Client: The target is an IrrE N-terminal-like domain-containing protein from Bacillota: MNYSWIDEYTDGIVEYCNSRDIYEICNSLNIEIVKTDKDNPILQENDALYIRDYSDLEVVFIRDGLPYQYEKFVLAHELGHALLHTEIYTAAFKKDLINKSKLERQANYFALKLLNIKINSVDFEGYTVEQIAKALYISEDSLESLNLERMML

My starting nanobody, numbered sequentially, is: QVQLQESGGGLVQPGGSLRLSCAASGFLSGNYIIGWFRQAPGKEREFVAASLLRGGKTNYADSVKGRFTISTDNAKNTVYLQMNSLNSGDTAVYYCAAQLIGRGSRFTPERIDYWGQGTQVTVSS

Modelled complex:
């Protein structure tokens, strides 16, 4: 309900780029994806890091070796910060996010809508929120922040 | 304060070329669709071409595909429209326009957040 403005963003991006493929979308939006070793200091022990003005470029550094569906979600999540949270530069890194849980929920919702992830109730009958989150490679917070009824069907 | 300023319009013979420029200042990010509309006398403004201010994917009206090229120069925060093989149907006032990408998918006059002043392009023999 509060996320109808994010629906507008994702719909606009998909139509403008004519794609739901996160790699094609990032390319269309001129956001560079740099895969790097998990031990590269730039990642600061994270799986990925978005930087708004890395040498005048917008870049997502992402570690290699991630499962494919997880990599797509992480990239889409960082794209959410790039597009929805324009005051975050390298925020780098958590220190400036007094409302971090709110912005993270927005980025998670953005990622799920952009990737067109749908949760079929039959496929997850009897699953806990934790089990669903693990199966989809997303955080429990992102899953709980969603209106699952809007995502089904 | 966001501002768009066009330049490069003028008089040209059929088959000729012009390059329009739009200097964009005051933009906080590249989250804008930026591009060109044109308006001939007695007609509505029509879409010509669009790009992202950050660069990347471009879109063109069918009437200009293959003849016009939109591009950006990130260092100058400027958008260009290279117009080749001009004909009398291209005579119009050309407007630079910008819209937040999150306003929805359509780059249409009613969704534009910022307009330039316009620059006249006249194709005549």
């Amino acid at each position: 309900m509060n996320y109808s403005w994010i629906d507008e963003y994702t719909d606009g991006i998909v139509e403008y780029c004519n794609s739901r493929d996160i790699y094609e979308i990032c390319n269309s939006l001129n956001i560079e994806i740099v895969k790097t070793d998990k031990d590269n200091p730039i990642l600061q022990e994270n799986d990925a890091l978005y930087i708004r003005d890395y040498s005048d470029l917008e870049v997502v550094f992402i570690r290699d070796g991630l499962p494919y569906q997880y990599e797509k979600f992480v990239l889409a999540h960082e794209l959410g910060h790039a597009l929805l949270h324009t005051e975050i530069y390298t925020a780098a890194f958590k220190k400036d996010l007094i409302n971090k849980s709110k912005l993270e929920r927005q980025a998670n919702y953005f990622a799920l809508k952009l990737l067109n992830i749908k949760i079929n109730s039959v496929d997850f009958e009897g699953y806990t929120v934790e089990q669903i989150a693990k199966a989809l490679y997303i955080s429990e917070d992102s899953l709980e922040s969603l209106n699952l009824e809007r995502m089904m069907l | 304060q966001v501002q768009l300023q066009e330049s490069g319009g003028g008089l040209v013979q059929p088959g000729g070329s012009l390059r329009l420029s739009c200097a964009a200042s005051g933009f906080l990010s590249g989250n804008y669709i930026i591009g060109w509309f044109r308006q001939a006398p007695g007609k509505e403004r029509e879409f010509v071409a669009a790009s992202l201010l950050r660069g990347g994917k471009t879109n063109y009206a069918d009437s200009v595909k293959g003849r016009f090229t939109i591009s950006t120069d990130n260092a100058k925060n400027t958008v260009y429209l290279q117009m080749n093989s001009l004909n009398s149907g291209d005579t119009a006032v050309y407007y630079c326009a910008a819209q937040l990408i999150g306003r929805g998918s359509r780059f249409t006059p009613e969704r534009i957040d910022y307009w330039g002043q316009g620059t006249q392009v006249t194709v005549s023999s």

Where is the site?

Consultant: It spans the target's helical residues E8 to Y16, N27 to L29, A82 and L83, strand residue E58, and loop residues including N30, I31 and T86. All structures and binding effects here come from prediction, not laboratory testing. The starting nanobody has no reliable pose.

Client: How does Q99R+R103Y+R106S change binding?

Consultant: It greatly boosts predicted binding and becomes the parent sequence. In CDR3, Y103 grazes target E8 and Y9, the S106 backbone hydrogen-bonds to target E15, and R99 makes no lasting contact. No single mutation can be credited.

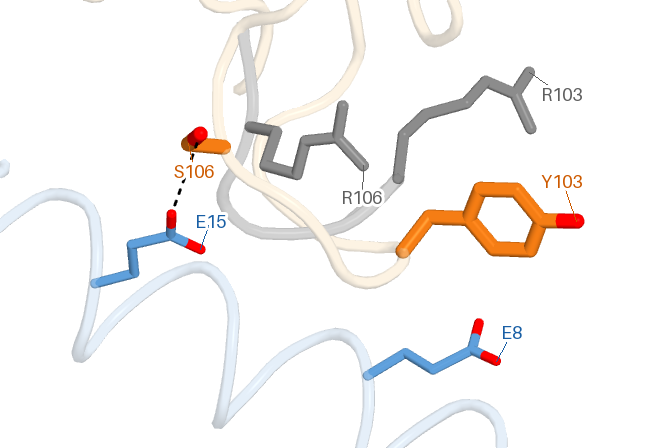
R106S and R103Y near target E8 and E15, with old side chains gray, new ones orange and target residues blue. Dashes in these pictures mark polar contacts in a single prediction; some don't hold up in repeat predictions, and the text doesn't count them.

Client: I need to at least match the parent sequence. Does L53P+I101V+I112F clear that bar?

Consultant: No, it is predicted to fall short. Residue 101 trades target Y9 for I13, keeping Y16. Neither P53 nor F112 holds the target, but the pose shifts and binder R54 loses its salt bridge to target E58. Proline may distort CDR2.

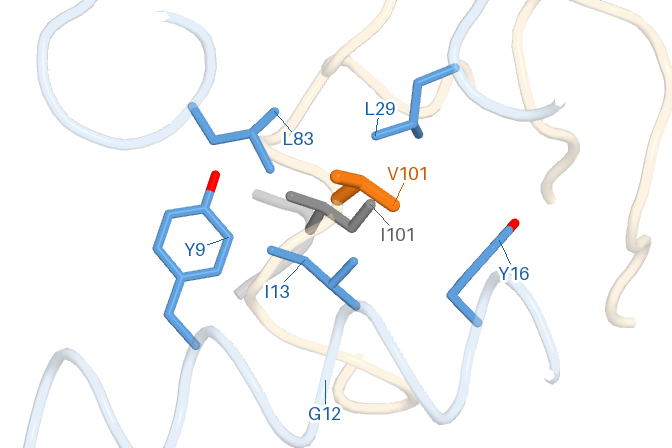
I101V beside target Y9, I13 and Y16.

Client: Does L53P+L100D+I101V tighten or loosen the modelled complex?

Consultant: It loosens it sharply, leaving no reliable pose. Binder L100 and I101 both rest against target Y9 in the parent sequence, so shortening them may cost packing, though proline is again a suspect.

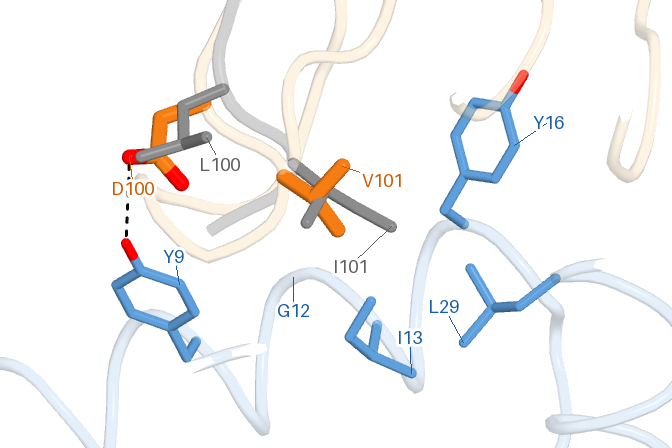
I101V and L100D near target Y9, I13 and Y16.

Client: What does A50G+G55H+G102Y do to binding?

Consultant: It severely erodes predicted binding, and the pose becomes uncertain. Binder G55 skims target S28 to N30, and G102 skims target E8 and Y9. Rings may not fit there.

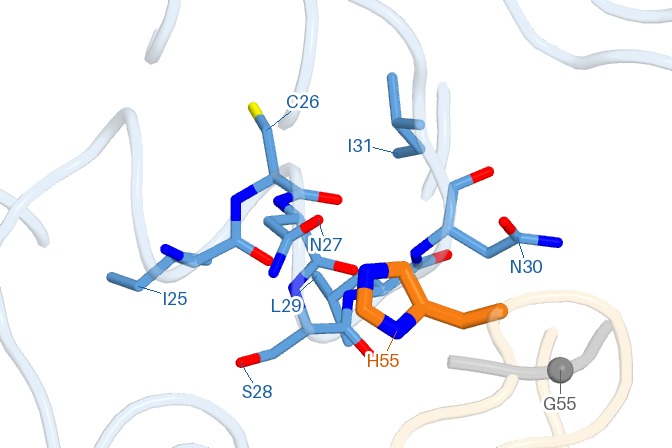
G55H, overlaid on the parent pose, near target S28, L29 and N30.

Client: Is S51Y+G56Y+N59R at least as good as the parent sequence?

Consultant: No, it is predicted to fall far short, with no dependable pose. The original CDR2 residues only brush the target, S51 and N59 at Y16, G56 around S28. Larger ones may crowd that surface.

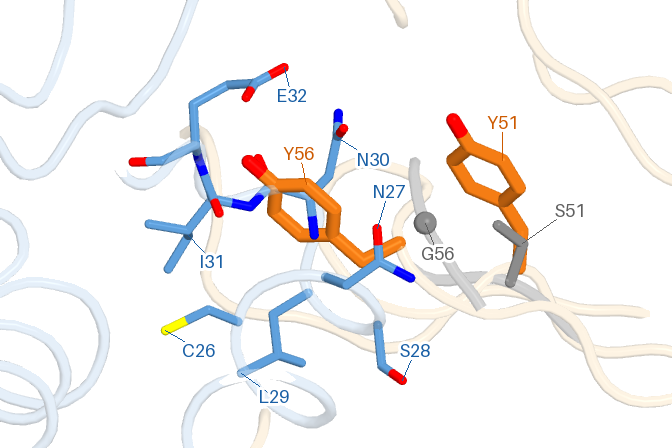
G56Y and S51Y, overlaid on the parent pose, near target N27, S28 and N30.

Client: Is the modelled complex tighter or looser with L28I+G55D+Y103R?

Consultant: Much looser, with no convincing pose. Binder L28 has no regular contact to lose, so replacing G55 or the Y103 ring near target E8 seems likelier to matter.

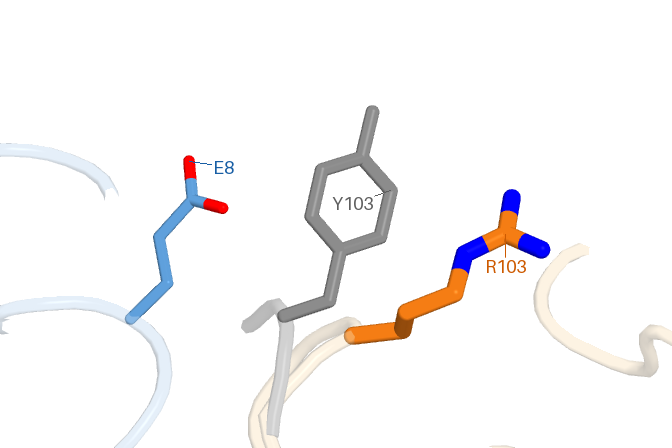
Y103R, overlaid on the parent pose, near target E8.

Client: How does A50I+R54V+G55T affect binding?

Consultant: Predicted binding drops steeply and no clear pose remains. Binder R54 hydrogen-bonds with target L29 and N30 and pairs with target E58. Valine lacks the reach and charge for that salt bridge, though G55 also changes.

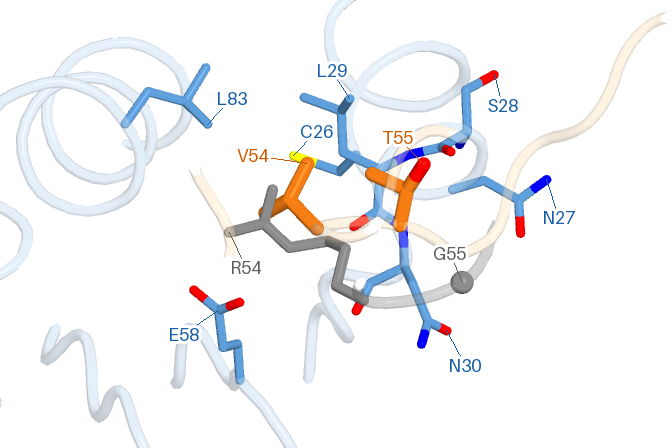
R54V and G55T, overlaid on the parent pose, near target L29, N30 and E58.

Client: Does L100D+I101V+I112F measure up to the parent sequence?

Consultant: Yes, it is predicted to surpass it by far, and becomes the new parent sequence. D100 keeps leucine's packing on target Y9 and adds a hydrogen bond, which suits a tyrosine. V101 settles against target I13 and Y16, while F112 makes no lasting contact. Binder S29 now meets target T86, and R54 gains packing on target I31 and E58. All these mutations appear in the weaker L53P trials, which implicates the proline without isolating it.

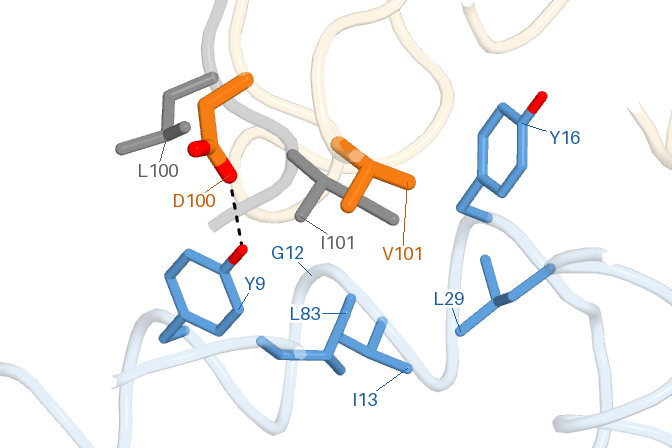
I101V and L100D beside target Y9, I13 and Y16.

Client: Does D100F+G102M+F107M tighten the modelled complex or loosen it?

Consultant: It loosens it greatly. F100 still lies against target Y9 but cannot hydrogen-bond, and M107, like F107, only grazes target Y16. M102 reaches target Y9, L83 and L84, yet binder R54 loses contacts, so the added bulk may displace the nanobody.

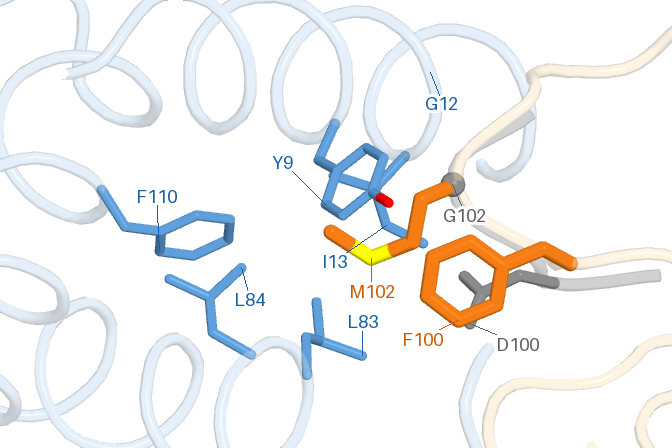
G102M and D100F near target Y9, L83 and L84.

Client: What is the effect of S29A+R54H+N59F?

Consultant: It badly erodes predicted binding. H54 keeps the backbone hydrogen bond to target N30 but loses arginine's packing and its salt bridge to target E58. A29 still touches target T86, and F59 gains packing on target Y16, apparently too little to compensate.

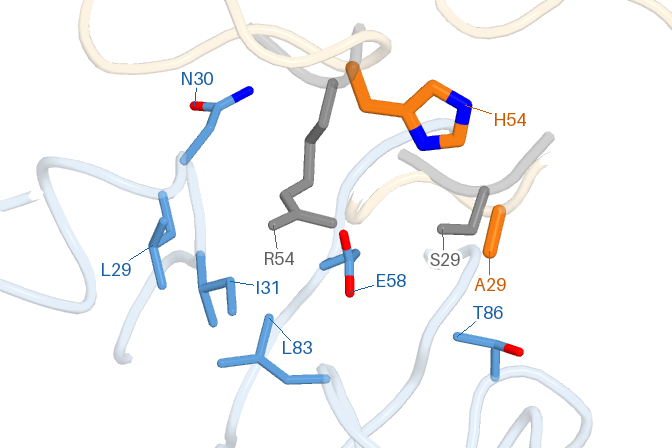
R54H and S29A near target N30, E58 and T86.

Client: Does S29D+G56L+Y103R meet the parent sequence's standard?

Consultant: No, it is predicted to fall well below. D29 slips from target T86, and R103 loses tyrosine's slight contact with target E15. L56 leans on target N30 while binder R54 loses its packing there, suggesting competition for space.

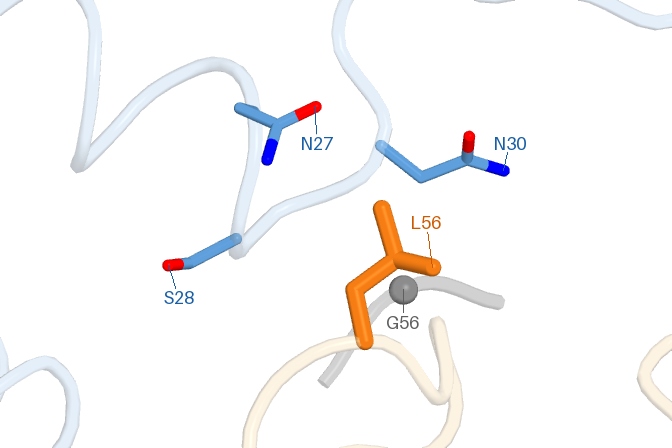
G56L near target N27, S28 and N30.

Client: Which way does L52I+K57L+N59R move the modelled complex?

Consultant: It loosens it considerably. L57 preserves lysine's contacts with target Y16 and S28, and R59 hydrogen-bonds to the target Y16 backbone. But residue 52 leaves target L29 for Y16, and binder R54 loses its hydrogen bond to L29, perhaps because CDR2 sits differently.

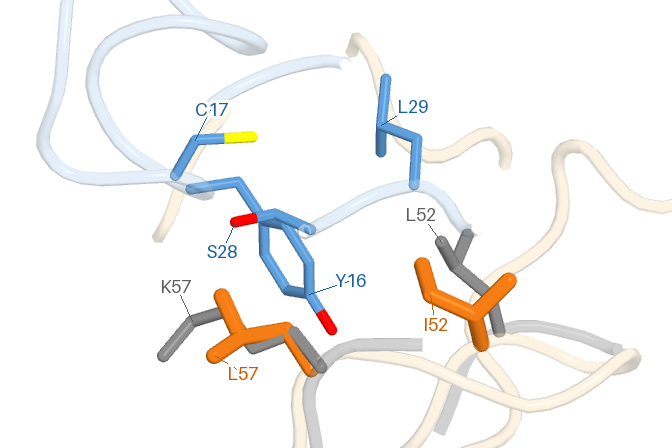
K57L and L52I near target Y16, S28 and L29.

Client: How does L52E+R54K+D100Y alter binding?

Consultant: Predicted binding is far weaker, with no trustworthy pose. E52 would put a charge against hydrophobic target L29, K54 lacks arginine's broad hydrogen-bonding head, and Y100 replaces the aspartate bonded to target Y9. Any could contribute.

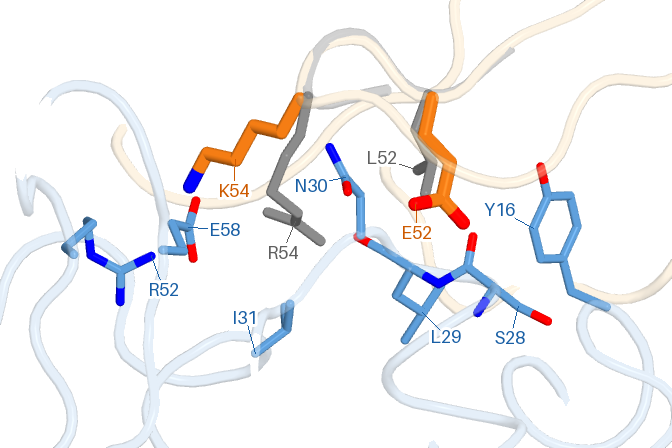
R54K and L52E, overlaid on the parent pose, near target L29 and E58.

Client: Does L52A+R54K+G55M clear the parent sequence's bar?

Consultant: No, it is predicted to miss widely and has no settled pose. Alanine probably cannot reach target L29, and methionine adds bulk near target N30. Keeping a positive charge at 54 does not rescue this combination.

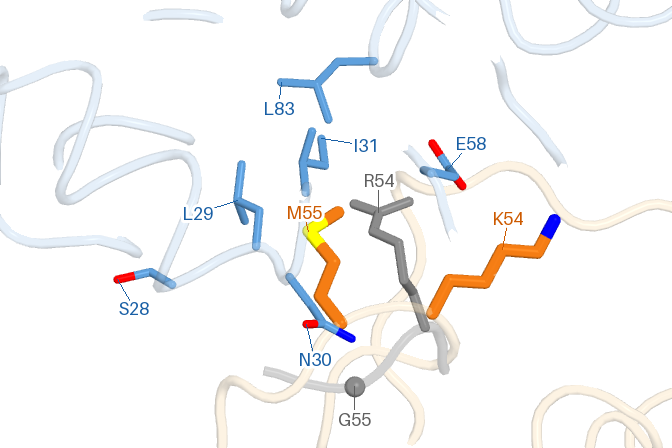
R54K and G55M, overlaid on the parent pose, near target N30 and E58.

Client: Does the modelled complex tighten or loosen with K57V+G102L+S105T?

Consultant: It loosens markedly. V57 retains lysine's contacts, L102 presses on target E8 and Y9, and T105 still hydrogen-bonds to target E15. However, binder N31 loses its hydrogen bond to target A82, and binder R54 nears the like-charged target R52. Bulk at 102 may be responsible.

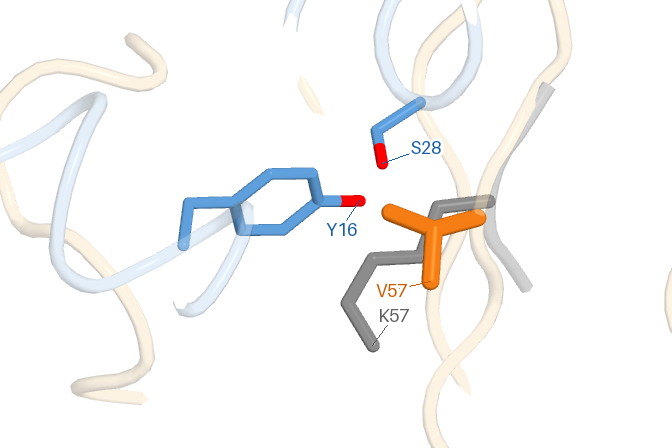
K57V beside target Y16 and S28.

Client: What happens to binding with S29R+L52Y+K57S?

Consultant: It erodes predicted binding. R29 adds target Y89 to its T86 contact, and Y52 still meets target L29. S57 keeps target Y16 but loses the packing and backbone pairing with target S28, which may unsettle CDR2.

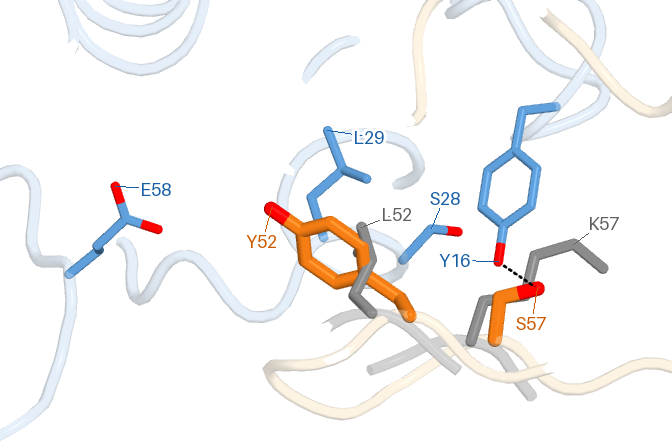
K57S and L52Y near target Y16, S28 and L29.

Client: Does L53Y+Y103R+S106R at least equal the parent sequence?

Consultant: No, it is predicted to fall far short. None of the new residues holds the target, so their contacts don't explain it. Elsewhere, binder N31 and K57 lose hydrogen bonds to target A82 and Y16.

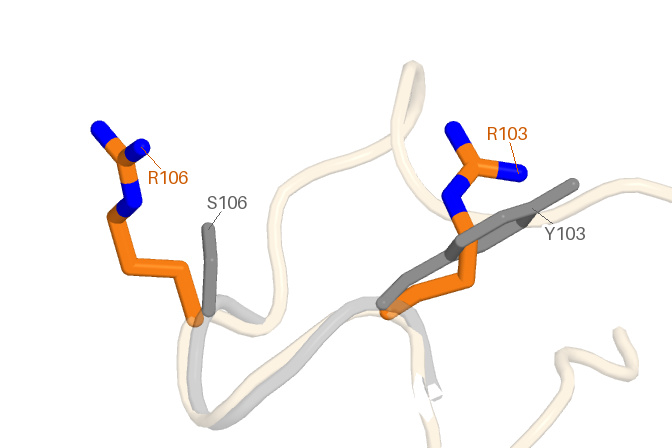
Y103R and S106R, with no target residue close enough to draw.

Client: Which design is best overall?

Consultant: The one carrying Q99R+L100D+I101V+R103Y+R106S+I112F. It is predicted to bind far better than the start, with moderate confidence in the interface: QVQLQESGGGLVQPGGSLRLSCAASGFLSGNYIIGWFRQAPGKEREFVAASLLRGGKTNYADSVKGRFTISTDNAKNTVYLQMNSLNSGDTAVYYCAARDVGYGSSFTPERFDYWGQGTQVTVSS

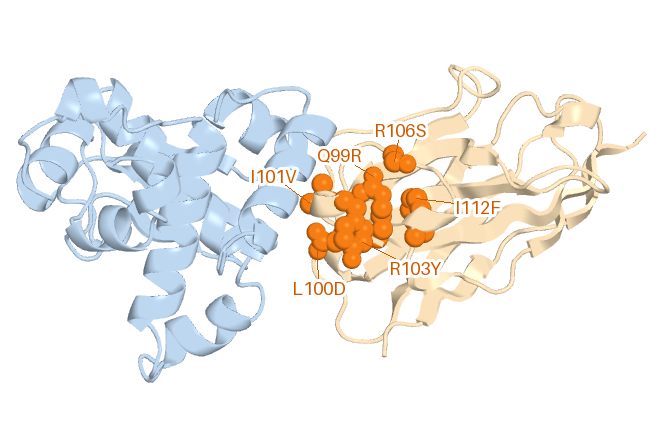
The final complex, target pale blue and binder pale orange, with mutated side chains as orange spheres.

Client: What does this target want from a binder?

Consultant: In CDR2, the predictions favor arginine at 54, reaching target L29 to I31 and pairing with E58, and leucine at 52 against target L29. Residue 57 should pack on target Y16 and pair backbones with S28; lysine, leucine and valine all make those contacts.

In CDR3, they favor aspartate at 100 for target Y9, a compact hydrophobic residue at 101 for target I13 and Y16, and serine at 105 beside target E15. In CDR1, S29 meets target T86, N31 hydrogen-bonds to the backbone of target A82 and L83, and I33 rests on target Y16.

They disfavor replacing R54 or the glycines at 55, 56 and 102, adding proline at 53, and restoring arginine at 103. Every trial combines mutations, so each preference is an inference.